Tuning a nanobody against mitomycin resistance protein

The target is mitomycin resistance protein: MHPSKVDRHHLLRLTDLPNVGPACEKDLRLIGIRVPAHLHGRDPYDMYAQLCLRTGVVHDHCVIDVFLSIVRFMQGETPRPWWEFSKERKAALAKDAPLTLR

The starting nanobody, numbered sequentially along its chain: QLQLVETGGGLVKPGGSLRLSCVVSGFTVNDHVMAWVRQAPGKELEWVSSILAFLNKAYYEDSVKGRFTISTDNAKNTLYLQMSSLKPEDTAVYYCARGGFYPGDGEMVVDHWGQGTQVTVSS

Structure prediction before any mutation:
């Protein structure tokens, strides 16, 4: 749903979340998230890692931005467009080098 | 044309160590989900380890945790498996694979395989 249309008091389905369409809903279900309440206590970077492991492919990095947006929204933050999280994500990934190489 | 070429297998005594290498061409190893999968004689394929080098995250089958380490070298475009405290039950052909395996549901999603390298652990 577009962030401007999100109603915090009407969160029944995954597609009621900001930035979540049918493709993102499918991804969330693959990693065991079936309702918005399942996002409580989840780590967006772990969610992305689990999606990549489950599907066997490295997904577009903007998927991390969507996961950031919905986890933060469930923590009480105002619903925001996913692209507002891209700078934070890029900084976080720049700090996480592989154990043996970059 | 994608290629995955495993080397470093051999005969070792129990408690020994071995380092497997998988030289990759046709794609960048750090941009994909990479795995090691093994097959003991007469047995099914068994997932050993996966790495998401992009996220600096590695995952291991329970029986190898603490003994095996998966890693990549981006400059050499190479995937590694460092094996220590080897046991006779580790005897298998080890395959480098592009793809994933999630232990929770047991599904393996592999689109490319190497030819395999034999590891034999014998007293």
């Amino acid at each position: 749903m577009h962030p401007s249309k999100v109603d915090r008091h009407h969160l029944l389905r995954l597609t009621d979340l900001p930035n979540v369409g049918p493709a993102c809903e499918k991804d969330l279900r693959l990693i065991g998230i079936r309702v918005p309440a399942h996002l409580h206590g989840r780590d967006p970077y772990d969610m992305y890692a689990q999606l990549c492991l489950r599907t066997g492919v490295v997904h577009d990095h903007c998927v991390i931005d969507v996961f950031l947006s919905i986890v933060r929204f469930m923590q009480g933050e105002t619903p925001r467009p996913w692209w507002e999280f891209s700078k934070e994500r890029k900084a976080a990934l720049a700090k996480d080098a592989p154990l043996t190489l970059r | 044309q994608l290629q995955l070429v495993e080397t470093g297998g051999g005969l070792v005594k129990p408690g020994g160590s071995l380092r497997l290498s998988c030289v990759v061409s046709g794609f960048t190893v750090n941009d994909h989900v990479m795995a090691w999968v093994r097959q003991a004689p007469g047995k099914e394929l068994e997932w050993v380890s996966s790495i998401l080098a992009f996220l600096n995250k590695a995952y291991y089958e329970d029986s190898v945790k603490g003994r095996f380490t998966i890693s990549t070298d981006n400059a050499k475009n190479t995937l590694y498996l460092q094996m220590s405290s080897l046991k006779p039950e580790d005897t298998a052909v080890y395959y480098c694979a592009r793809g994933g395996f999630y232990p929770g549901d047991g599904e393996m999603v592999v689109d490319h395989w190497g030819q395999g390298t034999q590891v034999t652990v014998s007293s």

All structures and binding changes here are computed predictions, not laboratory measurements.

Is the variant with Val33→Ala and Leu52→Ile predicted to bind better than the starting sequence?

Result: No, it is predicted to bind less well. Binder Val33 rests against target Cys52, Gly56 and Val57, and binder Leu52 against target Cys52 and Leu53. The variant cannot be placed reliably, perhaps because this packing is disturbed. The starting design remains the parent sequence, which is replaced only when a variant beats it.

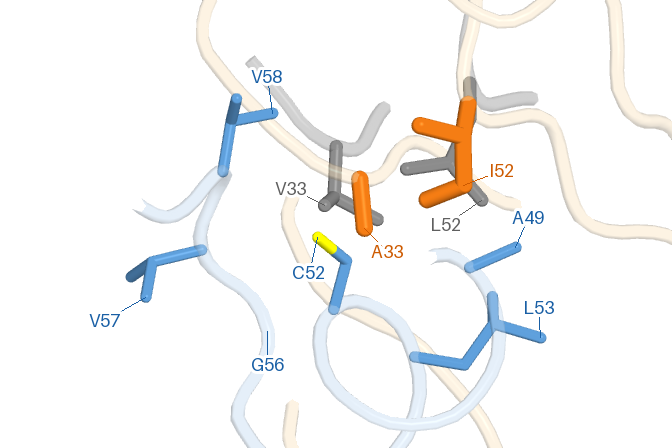
Val33→Ala and Leu52→Ile near target Cys52, Leu53 and Val57, with old side chains gray, new ones orange and target residues blue. These views use one predicted model apiece and draw its polar contacts as dashes; the discussion ignores those that don't recur across predictions.

If we make Val33→Ile, Gly100→Ala and Asp105→Glu, do we lose predicted affinity?

Result: Yes, it falls. Binder Gly100 grazes target Leu53 and Gly56, while binder Asp105 forms a salt bridge with target Arg54. Glutamate keeps the charge, but no dependable complex emerges to show which substitution hurts.

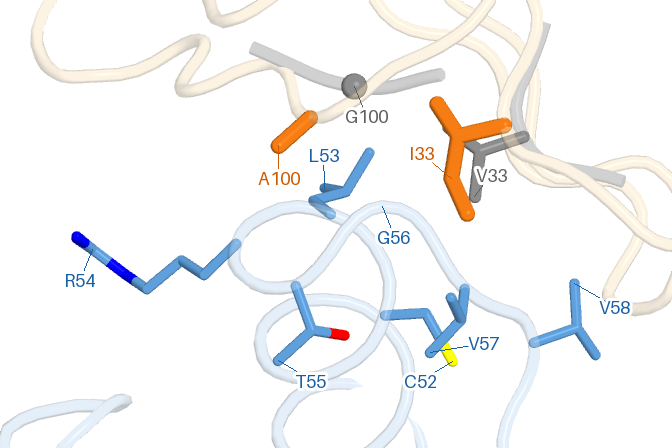
Val33→Ile and Gly100→Ala beside target Cys52 through Val58.

Are Val33→Ile and Lys57→Arg a predicted upgrade for binding?

Result: Yes, an upgrade, and both carry forward. Isoleucine keeps valine's contacts and, one carbon larger, also reaches target Val58. Arginine trades packing against target Ala49 for a salt bridge with Asp43. Binder Tyr59 also gains a hydrogen bond to target Asp46 and contact with Ala49. Either substitution, or both, could be responsible.

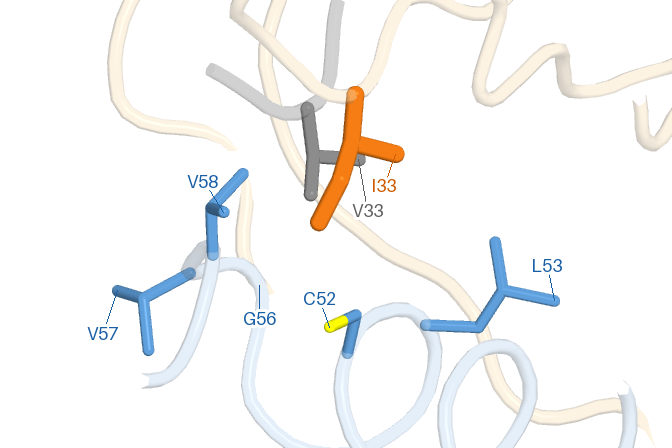
Val33→Ile with target Cys52, Gly56, Val57 and Val58.

Do Leu52→Val and Asn56→Trp make a better predicted binder than the parent sequence?

Result: No, a poorer one. Binder Leu52 spans target Ala49, Cys52 and Leu53, whereas the shorter valine holds only Leu53. Tryptophan turns faint contact into packing against target Asp96, Ala97 and Leu101, but that apparently does not compensate.

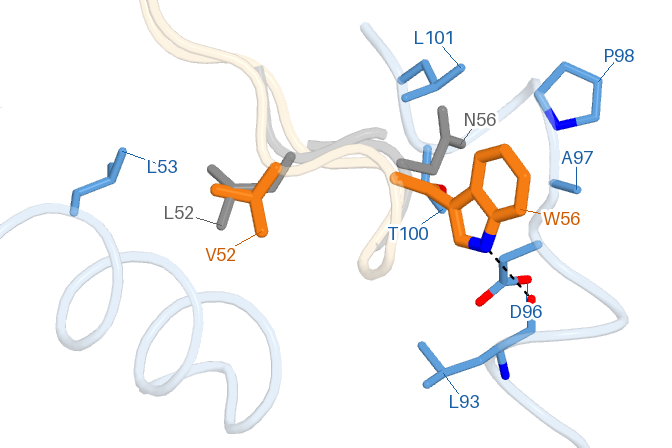
Leu52→Val and Asn56→Trp with target Leu53, Asp96, Ala97 and Leu101.

Do His32→Asn, Ala58→Trp and Val109→Asn cost us predicted affinity?

Result: No, we gain it, and all three join the parent sequence. Binder Val109 lies against target Thr55 and Gly56; asparagine keeps the Thr55 contact, and its amide hydrogen-bonds to the backbone of target Arg54. Binder Trp58 newly reaches target Leu99, while position 32 still just brushes target Val58. These additions may outweigh binder Leu52's lost packing against target Cys52.

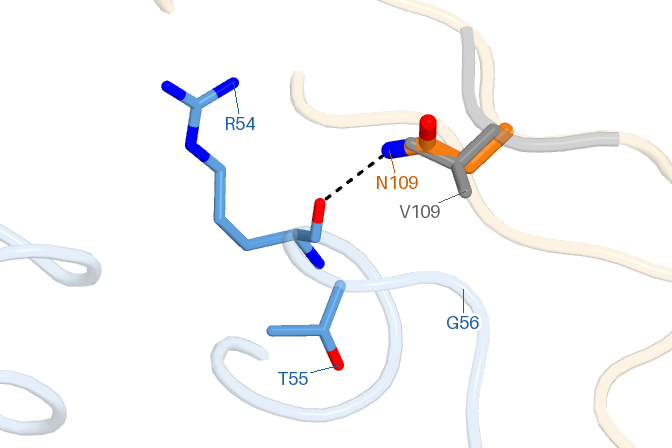
Val109→Asn beside target Arg54, Thr55 and Gly56.

Is the variant with Ile33→Val and Arg57→Lys an upgrade in modelled binding?

Result: No, it is a downgrade. Reverting these residues gives up the contact with target Val58 and the salt bridge to Asp43. Binder Trp58 also loses target Leu99, and binder Tyr59 loses target Asp46 and Ala49, suggesting that the pair helps seat its neighbours.

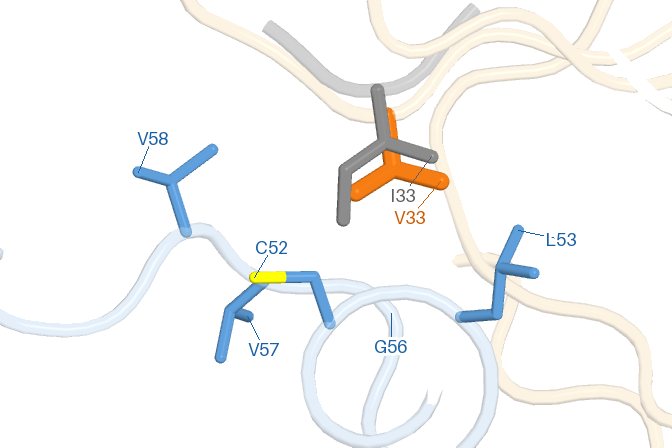
Ile33→Val with target Cys52, Gly56, Val57 and Val58.

Should we expect a better binder from Ala53→Leu and Gly99→Tyr?

Result: No, predicted binding is far poorer. Binder Ala53 and Gly99 only skim target Pro98 and Gly56, respectively. Larger residues might crowd or reshape the binding loops, though the variant's placement is too uncertain to tell.

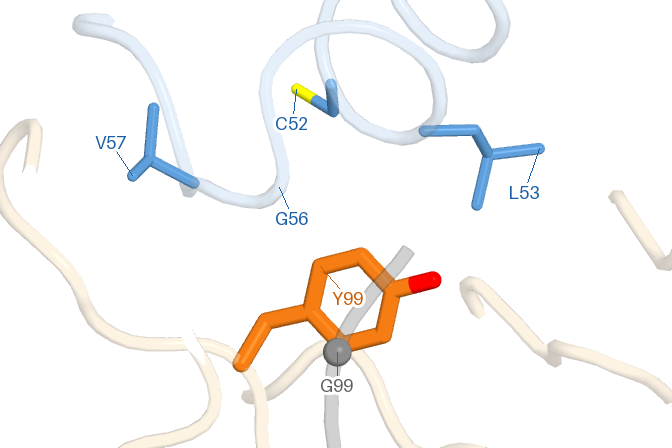
Gly99→Tyr near target Cys52, Leu53, Gly56 and Val57.

If we make Asn32→Met and Tyr59→Asn, does predicted affinity drop?

Result: Yes, sharply. Binder Tyr59 hydrogen-bonds to target Asp46 and lays its ring against Ala49 and Leu53, while asparagine hardly reaches Leu53. Binder position 32 brushes target Val58 either way, so losing tyrosine is the likelier cause. A new salt bridge from binder Arg57 to target Asp46 does not rescue the variant.

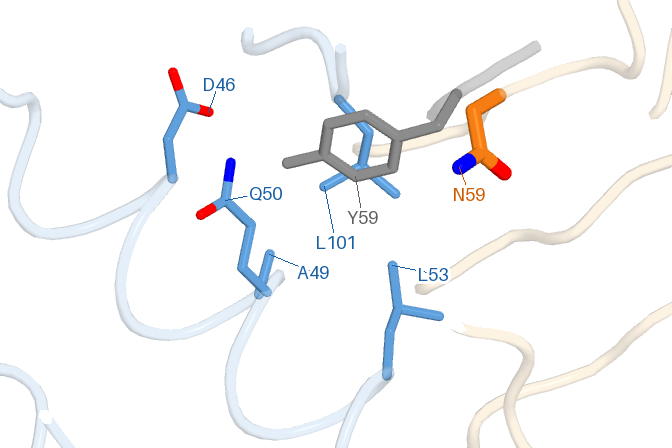
Tyr59→Asn with target Asp46, Ala49 and Leu53.

Are Asn30→Trp and Ala53→Tyr a predicted upgrade over the parent sequence?

Result: No, they are a sideways move and are not kept. Binder Asn30 rests on target Pro98, which binder Ala53 grazes. Neither aromatic replacement makes lasting contact with the target, so touching Pro98 seems dispensable.

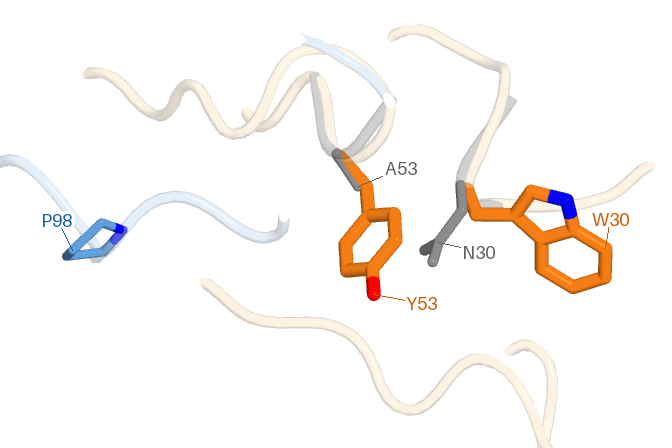
Asn30→Trp and Ala53→Tyr with target Pro98.

Is the variant with Phe101→Trp and Val110→Ile a better predicted binder?

Result: Yes, and it becomes the parent sequence. Binder position 101 keeps its backbone-to-backbone hydrogen bond with target Leu53, and position 110 has no consistent target contact before or after. Binder Arg57 adds a salt bridge to target Asp46, but the substituted residues' own contacts do not explain the gain.

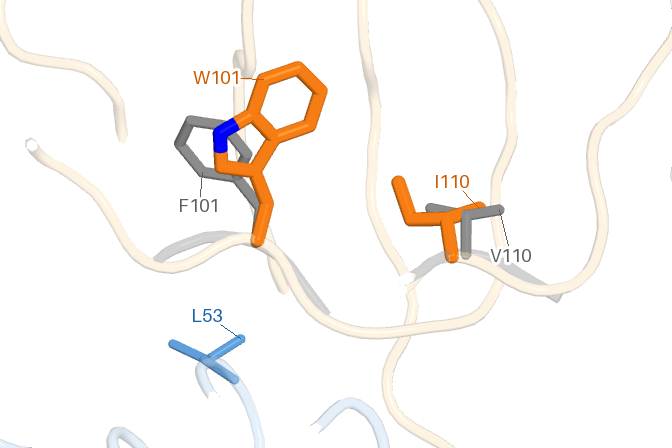
Phe101→Trp and Val110→Ile with target Leu53.

Do we lose computed affinity with Gly100→Asp and Asp105→Gly?

Result: Yes, a great deal. The variant removes the carboxylate that pairs with target Arg54 and puts one where glycine skims target Leu53 and Gly56, probably a poor setting for a charge. No trustworthy arrangement emerges to confirm this.

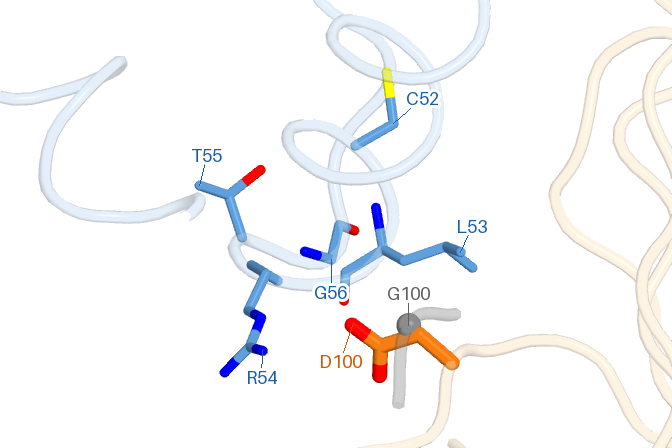
Gly100→Asp beside target Cys52 through Gly56.

Do Tyr59→Asn and Tyr102→Arg upgrade predicted binding?

Result: No, they are a large downgrade. Besides Tyr59, the binder loses Tyr102, which hydrogen-bonds to the backbone of target Ile31 and lies against Gln50 and Arg54. An arginine might repel target Arg54, but the new contacts cannot be read reliably.

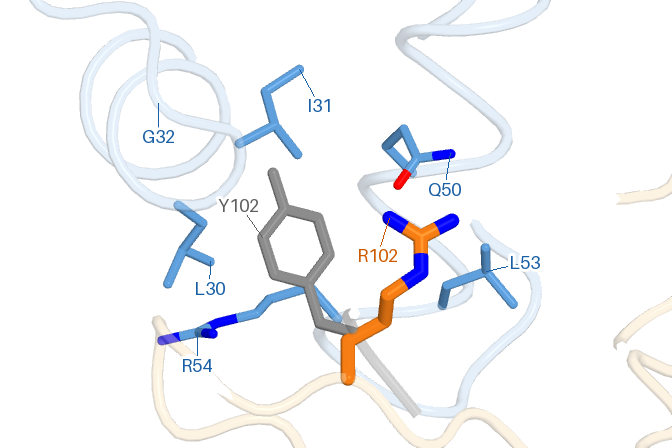
Tyr102→Arg, laid onto the parent sequence's pose, near target Ile31, Gln50 and Arg54.

Is the binder with Ile33→Thr and Phe54→Leu predicted to be the better one?

Result: No, it is far poorer. Binder Ile33 and Phe54 both press against target Val58. Smaller replacements, one of them polar, may weaken this hydrophobic cluster, although the variant finds no convincing position on the target.

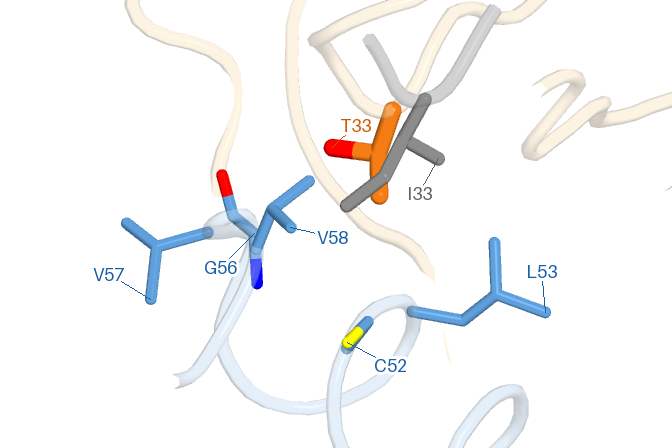
Ile33→Thr with target Cys52, Gly56, Val57 and Val58.

If we make Tyr59→Arg, Gly100→Arg and Tyr102→Phe, do we lose predicted affinity?

Result: Yes, it falls steeply. Gone are the tyrosine hydroxyls that bond to target Asp46 and the Ile31 backbone, and a long, charged residue replaces glycine beside target Leu53. With the resulting geometry unresolved, any of these could be to blame.

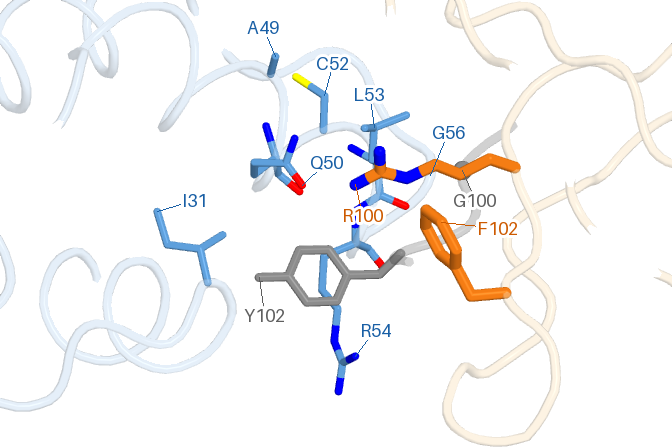
Tyr102→Phe and Gly100→Arg, overlaid on the parent sequence's pose, with target Ile31, Gln50, Leu53 and Arg54.

Are Ile33→Thr and Arg57→Gly a step up in modelled binding?

Result: No, a long step down. Threonine only grazes the target patch around Cys52 and Val58 that isoleucine covers. Glycine forfeits the salt bridges to target Asp43 and Asp46 and the contact with Ala49, merely brushing Thr100. Binder Leu55 also loses its packing against target Tyr45.

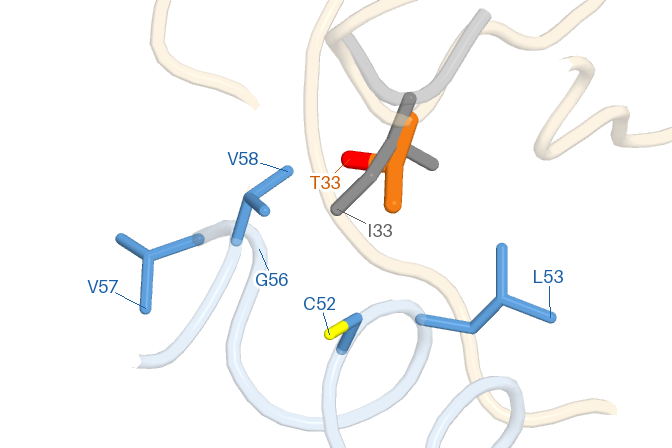
Ile33→Thr beside target Cys52, Leu53, Gly56 and Val58.

Do Gly99→Ser and Asn109→Tyr give a better predicted binder?

Result: No, a much poorer one. Tyrosine loses asparagine's bond to the target Arg54 backbone and its packing against Thr55, leaving a glancing contact with Gly56, perhaps because the ring is too bulky. Serine makes no regular contact, and binder Arg57 loses its bridge to target Asp46.

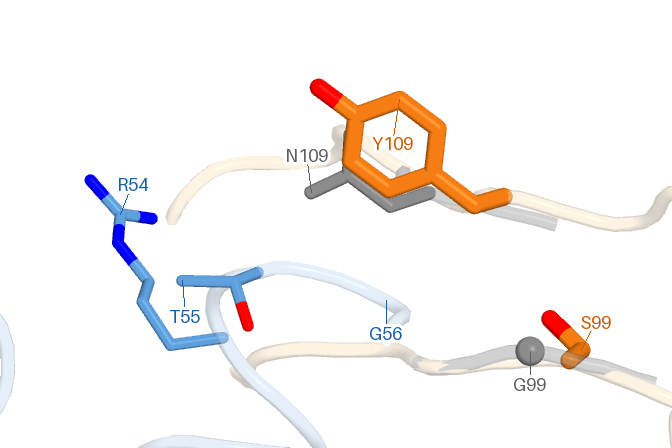
Gly99→Ser and Asn109→Tyr with target Arg54, Thr55 and Gly56.

Do Ile33→Ser, Leu52→Thr and Trp101→Met reduce expected affinity?

Result: Yes, greatly. Small polar residues replace two hydrophobic ones that together cover target Ala49, Cys52, Leu53 and Gly56 through Val58. Methionine could in principle keep the backbone bond to target Leu53, so lost packing is a plausible cause, but the complex is too uncertain to inspect.

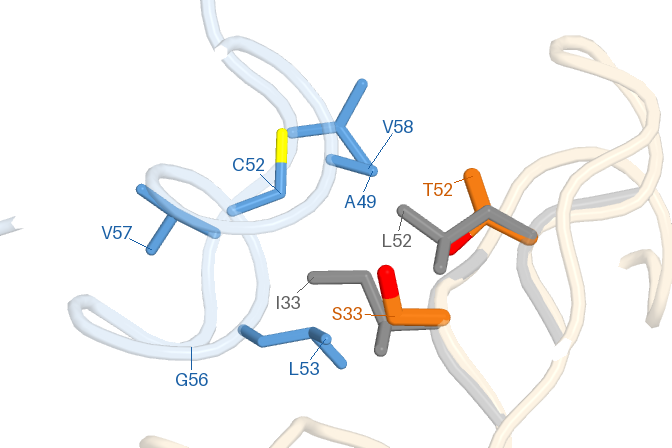
Ile33→Ser and Leu52→Thr, superimposed on the parent sequence's pose, with target Ala49, Cys52, Leu53 and Val58.

The best design overall carries His32→Asn, Val33→Ile, Lys57→Arg, Ala58→Trp, Phe101→Trp, Val109→Asn and Val110→Ile. It is predicted to bind far better than the start, and its interface is modelled with moderate confidence.

Its sequence: QLQLVETGGGLVKPGGSLRLSCVVSGFTVNDNIMAWVRQAPGKELEWVSSILAFLNRWYYEDSVKGRFTISTDNAKNTLYLQMSSLKPEDTAVYYCARGGWYPGDGEMNIDHWGQGTQVTVSS

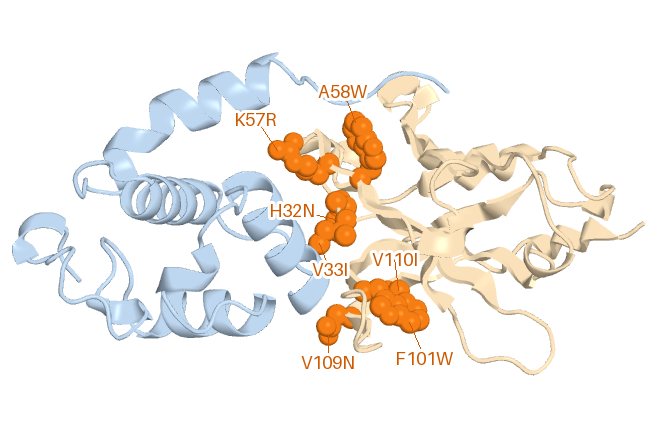
The whole final complex, with the target pale blue, the binder pale orange and side chains that differ from the start as orange spheres.

For this target, the predictions favor hydrophobic cover along the helix from Tyr45 to Leu53 and the following loop through Val58. The binder supplies it with Ile33, Leu52, Phe54 and Leu55.

Around that core, they favor well-matched polar groups. Binder Arg57 pairs with target Asp43 and Asp46, and binder Asp105 with target Arg54. Binder tyrosines 59 and 102 combine ring packing with hydrogen bonds, while binder Asn109 and the backbone of Trp101 bond to the target's backbone at Arg54 and Leu53, respectively.

The predictions argue against smaller or polar residues at binder positions 33 and 52, against replacing either tyrosine or the salt-bridging residues, and against adding side chains at Gly99 and Gly100. Because every variant changes several residues, these preferences are inferred from combinations rather than established one position at a time.